# Substitutions in a minibinder against UPF0201 protein A3K60_05260

The target is the archaeal UPF0201 protein A3K60_05260: MLIVRLSARCYPTESKDKVEKAIRSIFPNVKFEGDDPIHGTSSSIEMFSELLKRQRIRNAARAVLRRGTINRTTVFKLNKQVAAVGKISFSQESHALGDIEVAFESDDIDALIESVAPDTRRIDAS

The starting minibinder is: SNSEDEDEYDANAELDAELSEEELEEFIAALLDLHNIPFELFKKYGRASARTYKDAEEVAAKILAQ

Modelled complex:
């Protein structure tokens, strides 16, 4: 079972609908709640996975997802501005313009990471 | 032996990559729309050599800190 949880600030200079649009470009089926912070839940990572492939950043994503893993959860941040153009960029520190905080919760977090961010060099190991 | 392309290992490499004119225009439009910044104000604070996501973000951050 997979649960996606996310949150993002909606600063006074921003519109809630535009922040939600940016998040939906990566998680199109997310259900939103709240105004500031905006909270979201989803059960799908299909677009997230597809974007990692298109952008050719699965190796980078693997490192980020493993670094953020504690038990059955991995936590990481995405650049909200880059999300506004439908792309993934991982953030290490809080960005002055804001980030999207993301948590993946899974019964098997290692299998989840392998499915979205395989090591692109290990295809013929066996 | 494999000589196949690998995915990128640096999670932040894209922020410093030089964008095409079309990519830069699209990003600036989205950035200004997200933060409700008028284009004329962005143009006033922009510098001629801004070509990356990071460059555009820095201009926007400067404006919003006013």
């Amino acid at each position: 079972m997979l649960i996606v949880r996310l949150s993002a600030r909606c600063y006074p200079t921003e519109s809630k609908d535009k922040v939600e649009k940016a998040i939906r470009s990566i998680f199109p089926n997310v259900k939103f709640e709240g105004d500031d912070p905006i909270h979201g839940t989803s059960s799908s990572i299909e677009m997230f996975s597809e974007l990692l492939k298109r952008q050719r950043i699965r190796n980078a994503a693997r490192a980020v997802l493993r670094r953020g893993t504690i038990n059955r959860t991995t936590v990481f941040k995405l650049n909200k501005q880059v999300a506004a153009v439908g792309k993934i960029s991982f953030s290490q520190e809080s960005h002055a313009l804001g980030d999207i905080e993301v948590a993946f919760e899974s019964d098997d977090i290692d299998a989840l990471i392998e499915s979205v961010a395989p090591d692109t060099r290990r295809i013929d190991a066996s | 032996s494999n000589s196949e392309d690998e995915d990128e290992y640096d999670a932040n490499a894209e922020l410093d990559a030089e964008l095409s004119e079309e990519e830069l225009e699209e990003f600036i439009a989205a950035l200004l729309d997200l933060h409700n910044i008028p284009f004329e104000l962005f143009k006033k604070y922009g510098r001629a050599s801004a070509r990356t996501y990071k460059d555009a973000e820095e201009v926007a951050a400067k404006i919003l800190a006013q």

Nothing here was measured: the structures and their effects on binding are all computed.

1. D7A+Y9F changes the binder's N-terminal loop, where Asp7 lies against target residues 56–59 and forms a salt bridge with Arg58, and Tyr9 hydrogen-bonds to target Arg121. Computed against the starting design, our incumbent, the mutant is negative for binding. Ala7 reaches only Arg121, and Phe9 finds no steady partner. Losing the carboxylate beside Arg58 plausibly hurts, though the substitutions are not separated.

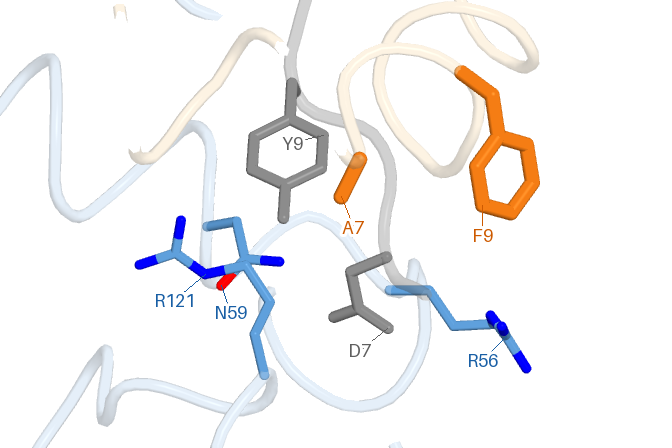
D7A+Y9F near target Arg56, Asn59 and Arg121, with old side chains gray, new ones orange and target residues blue. Only one of the repeated predictions is pictured each time, with dashes for its possible hydrogen bonds; some don't hold up in repeat predictions, and the text doesn't count them.

2. In E8Q+L34Q, loop residue Glu8 starts out bonded to the target through its backbone, and Leu34 of helix 1 rests on target Lys18, Val19, Lys80 and Gln81. Afterward, the binder is predicted to hold on much more loosely. Gln8 keeps the backbone bonds, but Gln34 leaves Val19, Lys80 and Gln81 and bonds to target Glu14. Lost nonpolar packing is the likely cost.

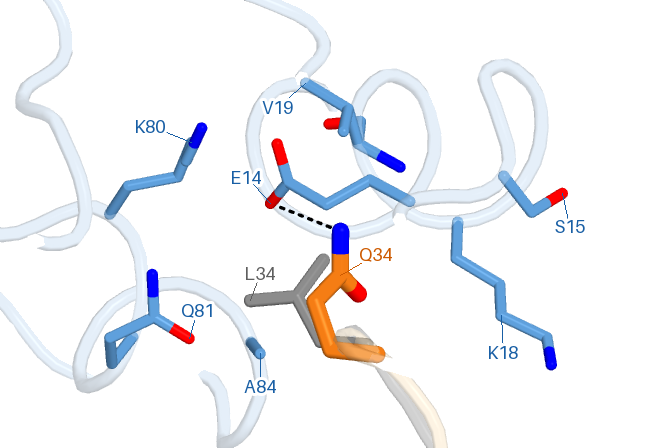
L34Q with target Glu14, Lys18, Val19, Lys80 and Gln81.

3. N2E+A60S replaces Asn2, which has no steady contact, and the binder's Ala60, which grazes target Leu97 from helix 3. The prediction is a large setback. Neither new residue gains a partner. Binder Asp7 loses some contacts while Glu6 takes up target Arg58, but that hardly explains so large an effect.

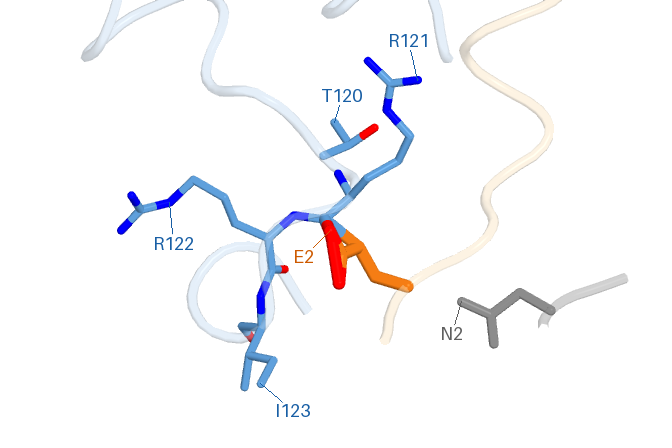
N2E with target Thr120, Arg121, Arg122 and Ile123.

4. S3P+E57M changes Ser3, which has no regular partner, and Glu57 of helix 3, which hydrogen-bonds to target Asn79 and His95 and lies on Gln81 and Leu97. With this mutant, binding is expected to increase, and it becomes the incumbent. Met57 packs against Asn79, Gln81 and Leu97, while Pro3 stays unengaged. A flexible, nonpolar side chain probably suits Leu97 better than a charge does, though proline may contribute.

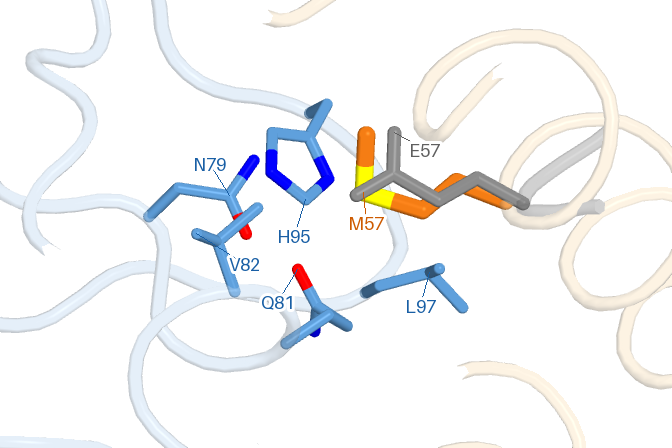
E57M with target Asn79, Gln81, His95 and Leu97.

5. Y53W+M57Q alters two helix 3 residues: Tyr53, resting on target Val82, and the newly placed Met57. Against the incumbent, the computed effect is strongly negative for binding. Trp53 adds contact with Gln81, but Gln57 trades methionine's packing for a hydrogen bond to Asn79, and binder Phe27 comes off Gln81. The polar amide or the larger ring could be responsible.

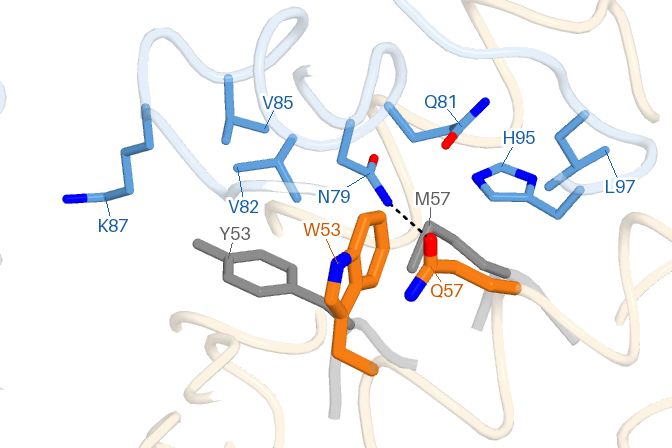
Y53W+M57Q with target Asn79, Gln81, Val82 and Leu97.

6. S1D+Y53K replaces terminal Ser1, which brushes target Arg121, and removes the ring lying on Val82. After these substitutions, the modelled binder holds on more loosely than the incumbent. Asp1 pairs with target Arg56, but Lys53 scarcely reaches Val82. A salt bridge at the chain end apparently cannot repay the lost aromatic packing.

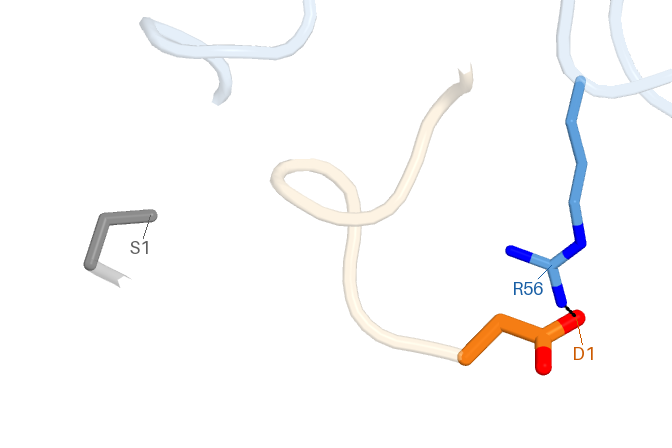
S1D beside target Arg56.

7. E6V+D10S acts on the loop, where Glu6 bonds through its backbone to target Arg56 and lies on Arg121, and Asp10 grazes target Ala60. In sum, the prediction is a setback. Val6 keeps those contacts and Ser10 remains peripheral, while neighboring loop bonds rearrange. Removing acids near an arginine-rich surface may matter, but the contacts give no clear answer.

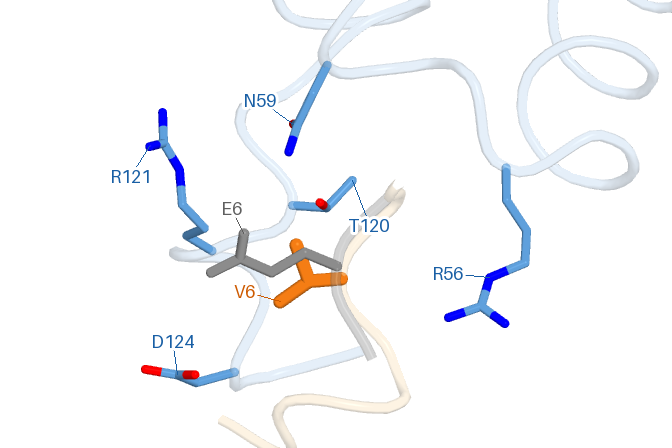
E6V with target Arg56, Thr120 and Arg121.

8. E14L+M57K changes the binder's Glu14, a loop residue hydrogen-bonded to target Gln55, and Met57, on Asn79, Gln81 and Leu97. Binding is expected to decrease relative to the incumbent. Leu14 settles on target Val82 and Ser89, while Lys57 bonds to Gln81 and still covers Leu97. Like glutamate and glutamine, lysine puts a polar tip here, which may suit the site less than methionine.

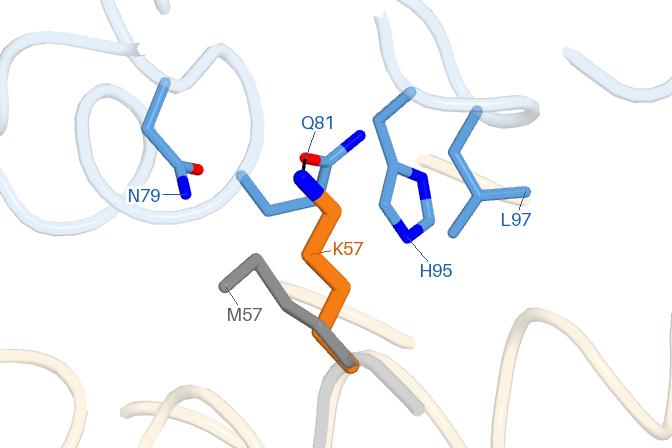
M57K with target Asn79, Gln81, His95 and Leu97.

9. E14I+H35K again replaces the binder's Glu14, together with His35 of helix 1, which hydrogen-bonds to target Glu14 and Gln81 and touches Leu97. The computed change is positive for binding, and this mutant becomes the incumbent. Ile14 lies against target Lys87. Lys35 forms a salt bridge with target Glu14 and bonds to the Leu97 backbone, which plausibly outweighs the nearby like charge of Lys80. Either substitution could carry the gain.

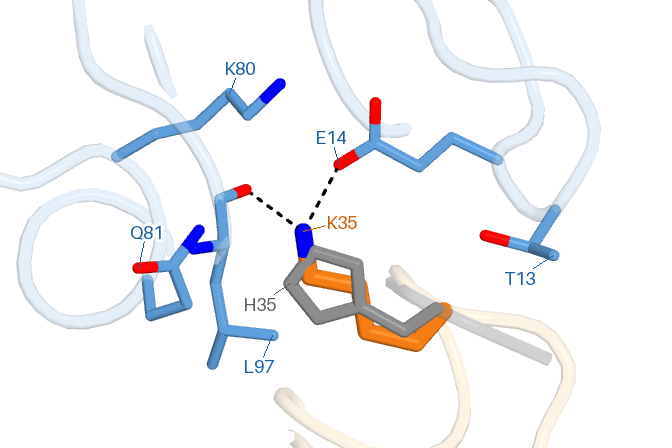
H35K with target Glu14, Lys80, Gln81 and Leu97.

10. E6D+D7E swaps the loop's adjacent acids: Glu6, on target Arg56 and Arg121, and Asp7, bonded to Arg58 and the surrounding backbone. The binder is predicted to hold on about as tightly, so the incumbent stays. Asp6 takes over much of Asp7's network, and Glu7 pairs with Arg56. The site seems to want an aspartate, which either position can supply.

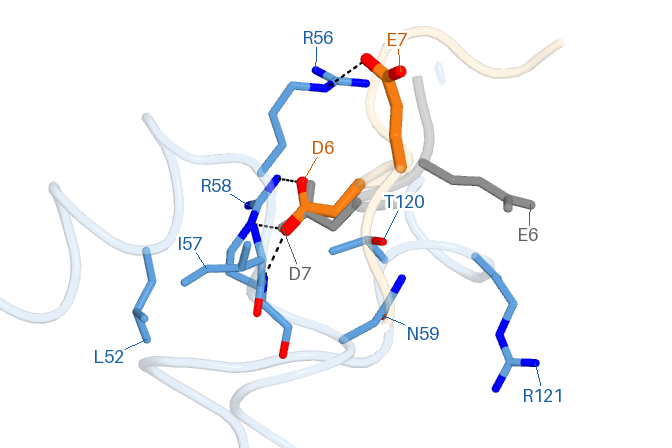
E6D+D7E with target Arg56, Ile57, Arg58, Asn59 and Thr120.

11. S1N+L31Y replaces Ser1, now skimming target Asp124, and Leu31, which sits on Gln81 from helix 1. The result is a large predicted setback. The complex cannot be modelled with confidence, so there are no new contacts to read. Tyrosine may be too bulky at this spot.

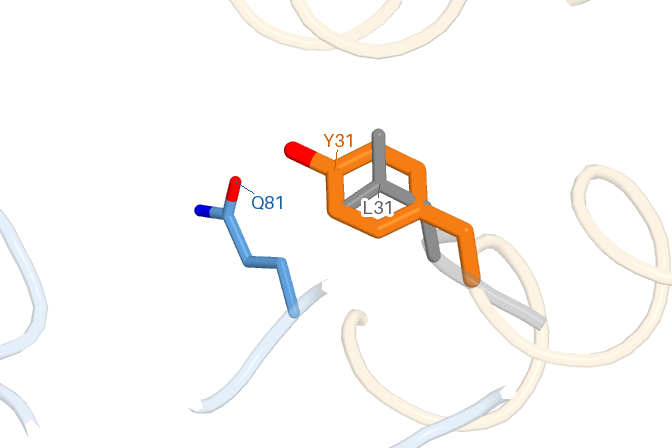
L31Y beside target Gln81.

12. E8L+L34V changes Glu8, now held to target Arg56 by a backbone bond and a salt bridge, and Leu34, on Lys18, Val19 and Gln81. Expected binding falls far below the incumbent's. The binder shifts, Leu8 has no steady partner, and Val34 only grazes Lys18. Valine is nonpolar, but probably too short to fill leucine's place.

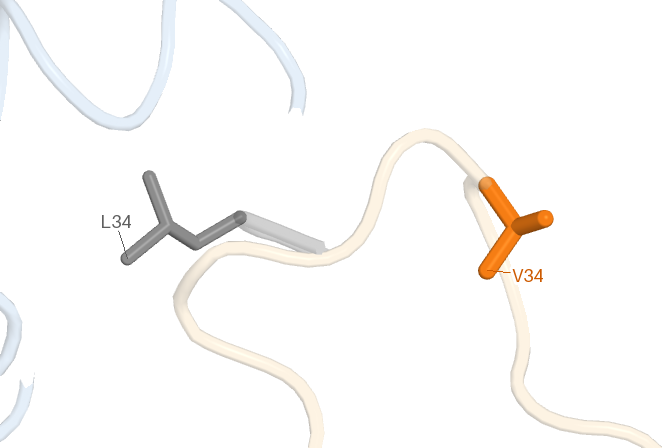
L34V, with the old binder laid onto the new pose.

13. I14L+L34Y replaces Ile14, on target Lys87, and again Leu34, on Lys18, Val19 and Gln81. Computed against the incumbent, this is strongly negative for binding. Yet both keep their partners, with Leu14 adding Val82 and Tyr34 adding Lys80 and Ala84. The contacts do not explain the loss; perhaps the ring fits poorly despite touching more.

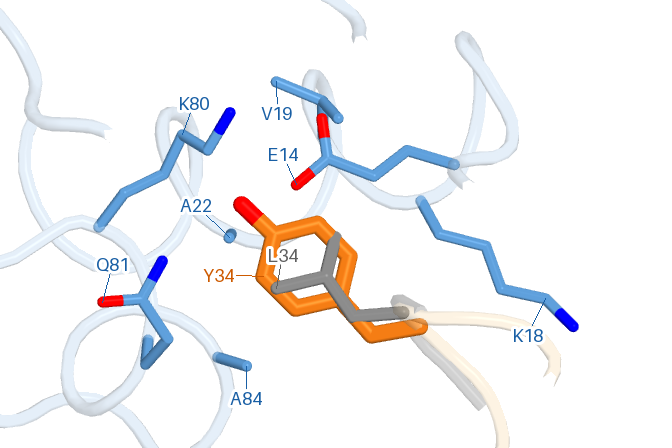
L34Y with target Lys18, Val19, Lys80, Gln81 and Ala84.

14. Y9W+F27R changes Tyr9, now lying along target Arg56, and Phe27 of helix 1, which covers Gln81 and Val85. Afterward, the predicted hold is far looser than the incumbent's. No reliable arrangement of the complex emerges. A charge in place of the ring on Val85 is a plausible cause, although tryptophan may also disturb the loop.

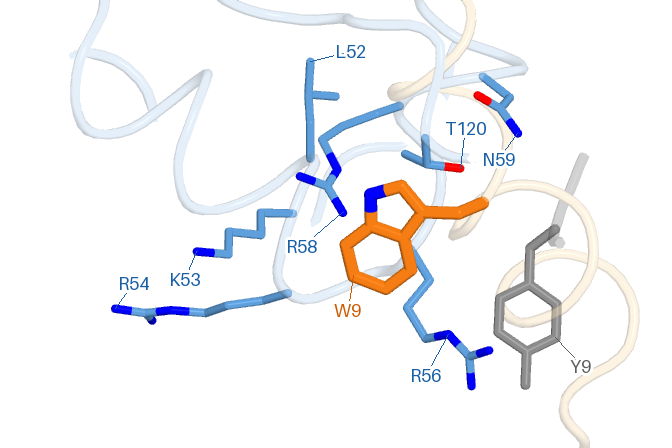
Y9W, laid onto the earlier pose, with target Arg56, Arg58 and Asn59.

15. E8S+Y9E replaces Glu8 and Tyr9, which both engage target Arg56 through backbone and side chain. The prediction amounts to a neutral change, and the incumbent stays. Ser8 makes backbone bonds to target Arg56 and Ala60, and Glu9 bonds to Asn59. Neither original side chain seems essential when the loop can find other hydrogen bonds.

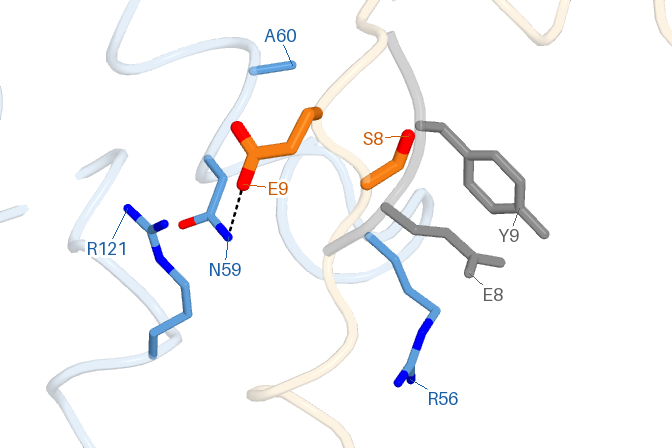
E8S+Y9E with target Arg56, Asn59, Ala60 and Arg121.

16. D33Y+L34E changes helix 1 at Asp33, salt-bridged to target Lys18, and at Leu34, on Lys18, Val19 and Gln81. Binding is expected to decrease sharply, and the binder's placement becomes too uncertain to read. Removing the acid that pairs with Lys18 while putting a charge against Val19 probably undermines this patch.

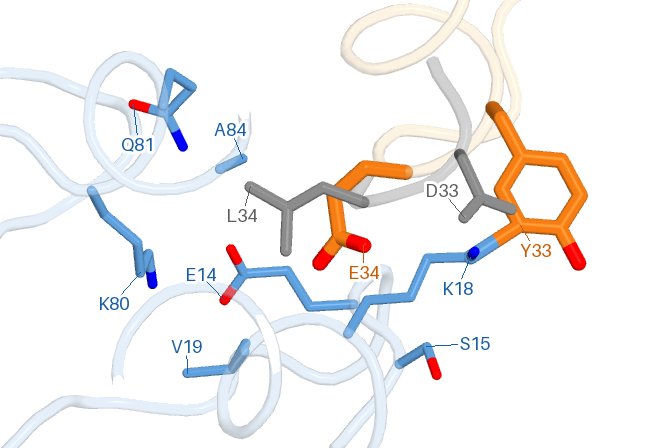
D33Y+L34E with target Lys18, Val19, Lys80 and Gln81.

The best design carries S3P+E57M+E14I+H35K and is predicted, with a confidently modelled interface, to bind far better than the start: SNPEDEDEYDANAILDAELSEEELEEFIAALLDLKNIPFELFKKYGRASARTYKDAMEVAAKILAQ

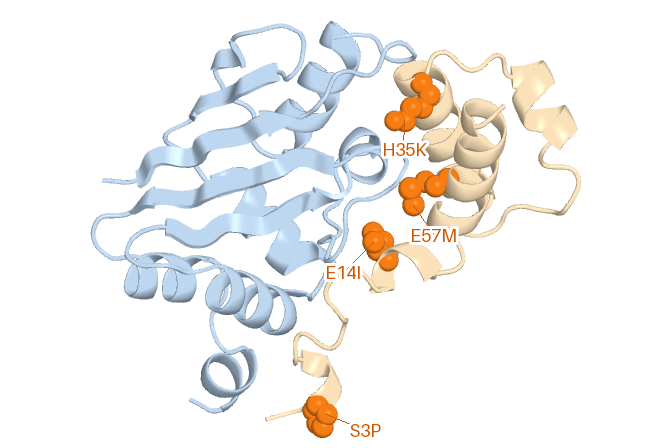
The final complex, with the target pale blue, the binder pale orange and the substituted side chains as orange spheres.

For this target, the predictions favor closely fitted nonpolar side chains on the binder's helices: Phe27 and Leu31 over target Gln81, Tyr53 on Val82 and Val85, Met57 on Leu97, and Leu34 against Lys18 and Val19. Every mutant replacing Leu34 fares far worse, whether the newcomer is polar, charged, smaller or larger. Each also carries a second substitution, so these preferences remain inferences.

Around that packing, the predictions favor complementary charges: binder Asp33 at target Lys18, Lys35 at target Glu14, and an aspartate at loop position 7 or 6 for Arg58. Ile14 on target Lys87 accompanies the Lys35 gain, while binder positions 8 and 9 tolerate some polar replacements. The changes to avoid appear to be polar tips at 57, charges at 27 or 53, larger rings at 31 or 53, and stripping acids from the loop without replacing them. Added contacts alone do not ensure better predicted binding.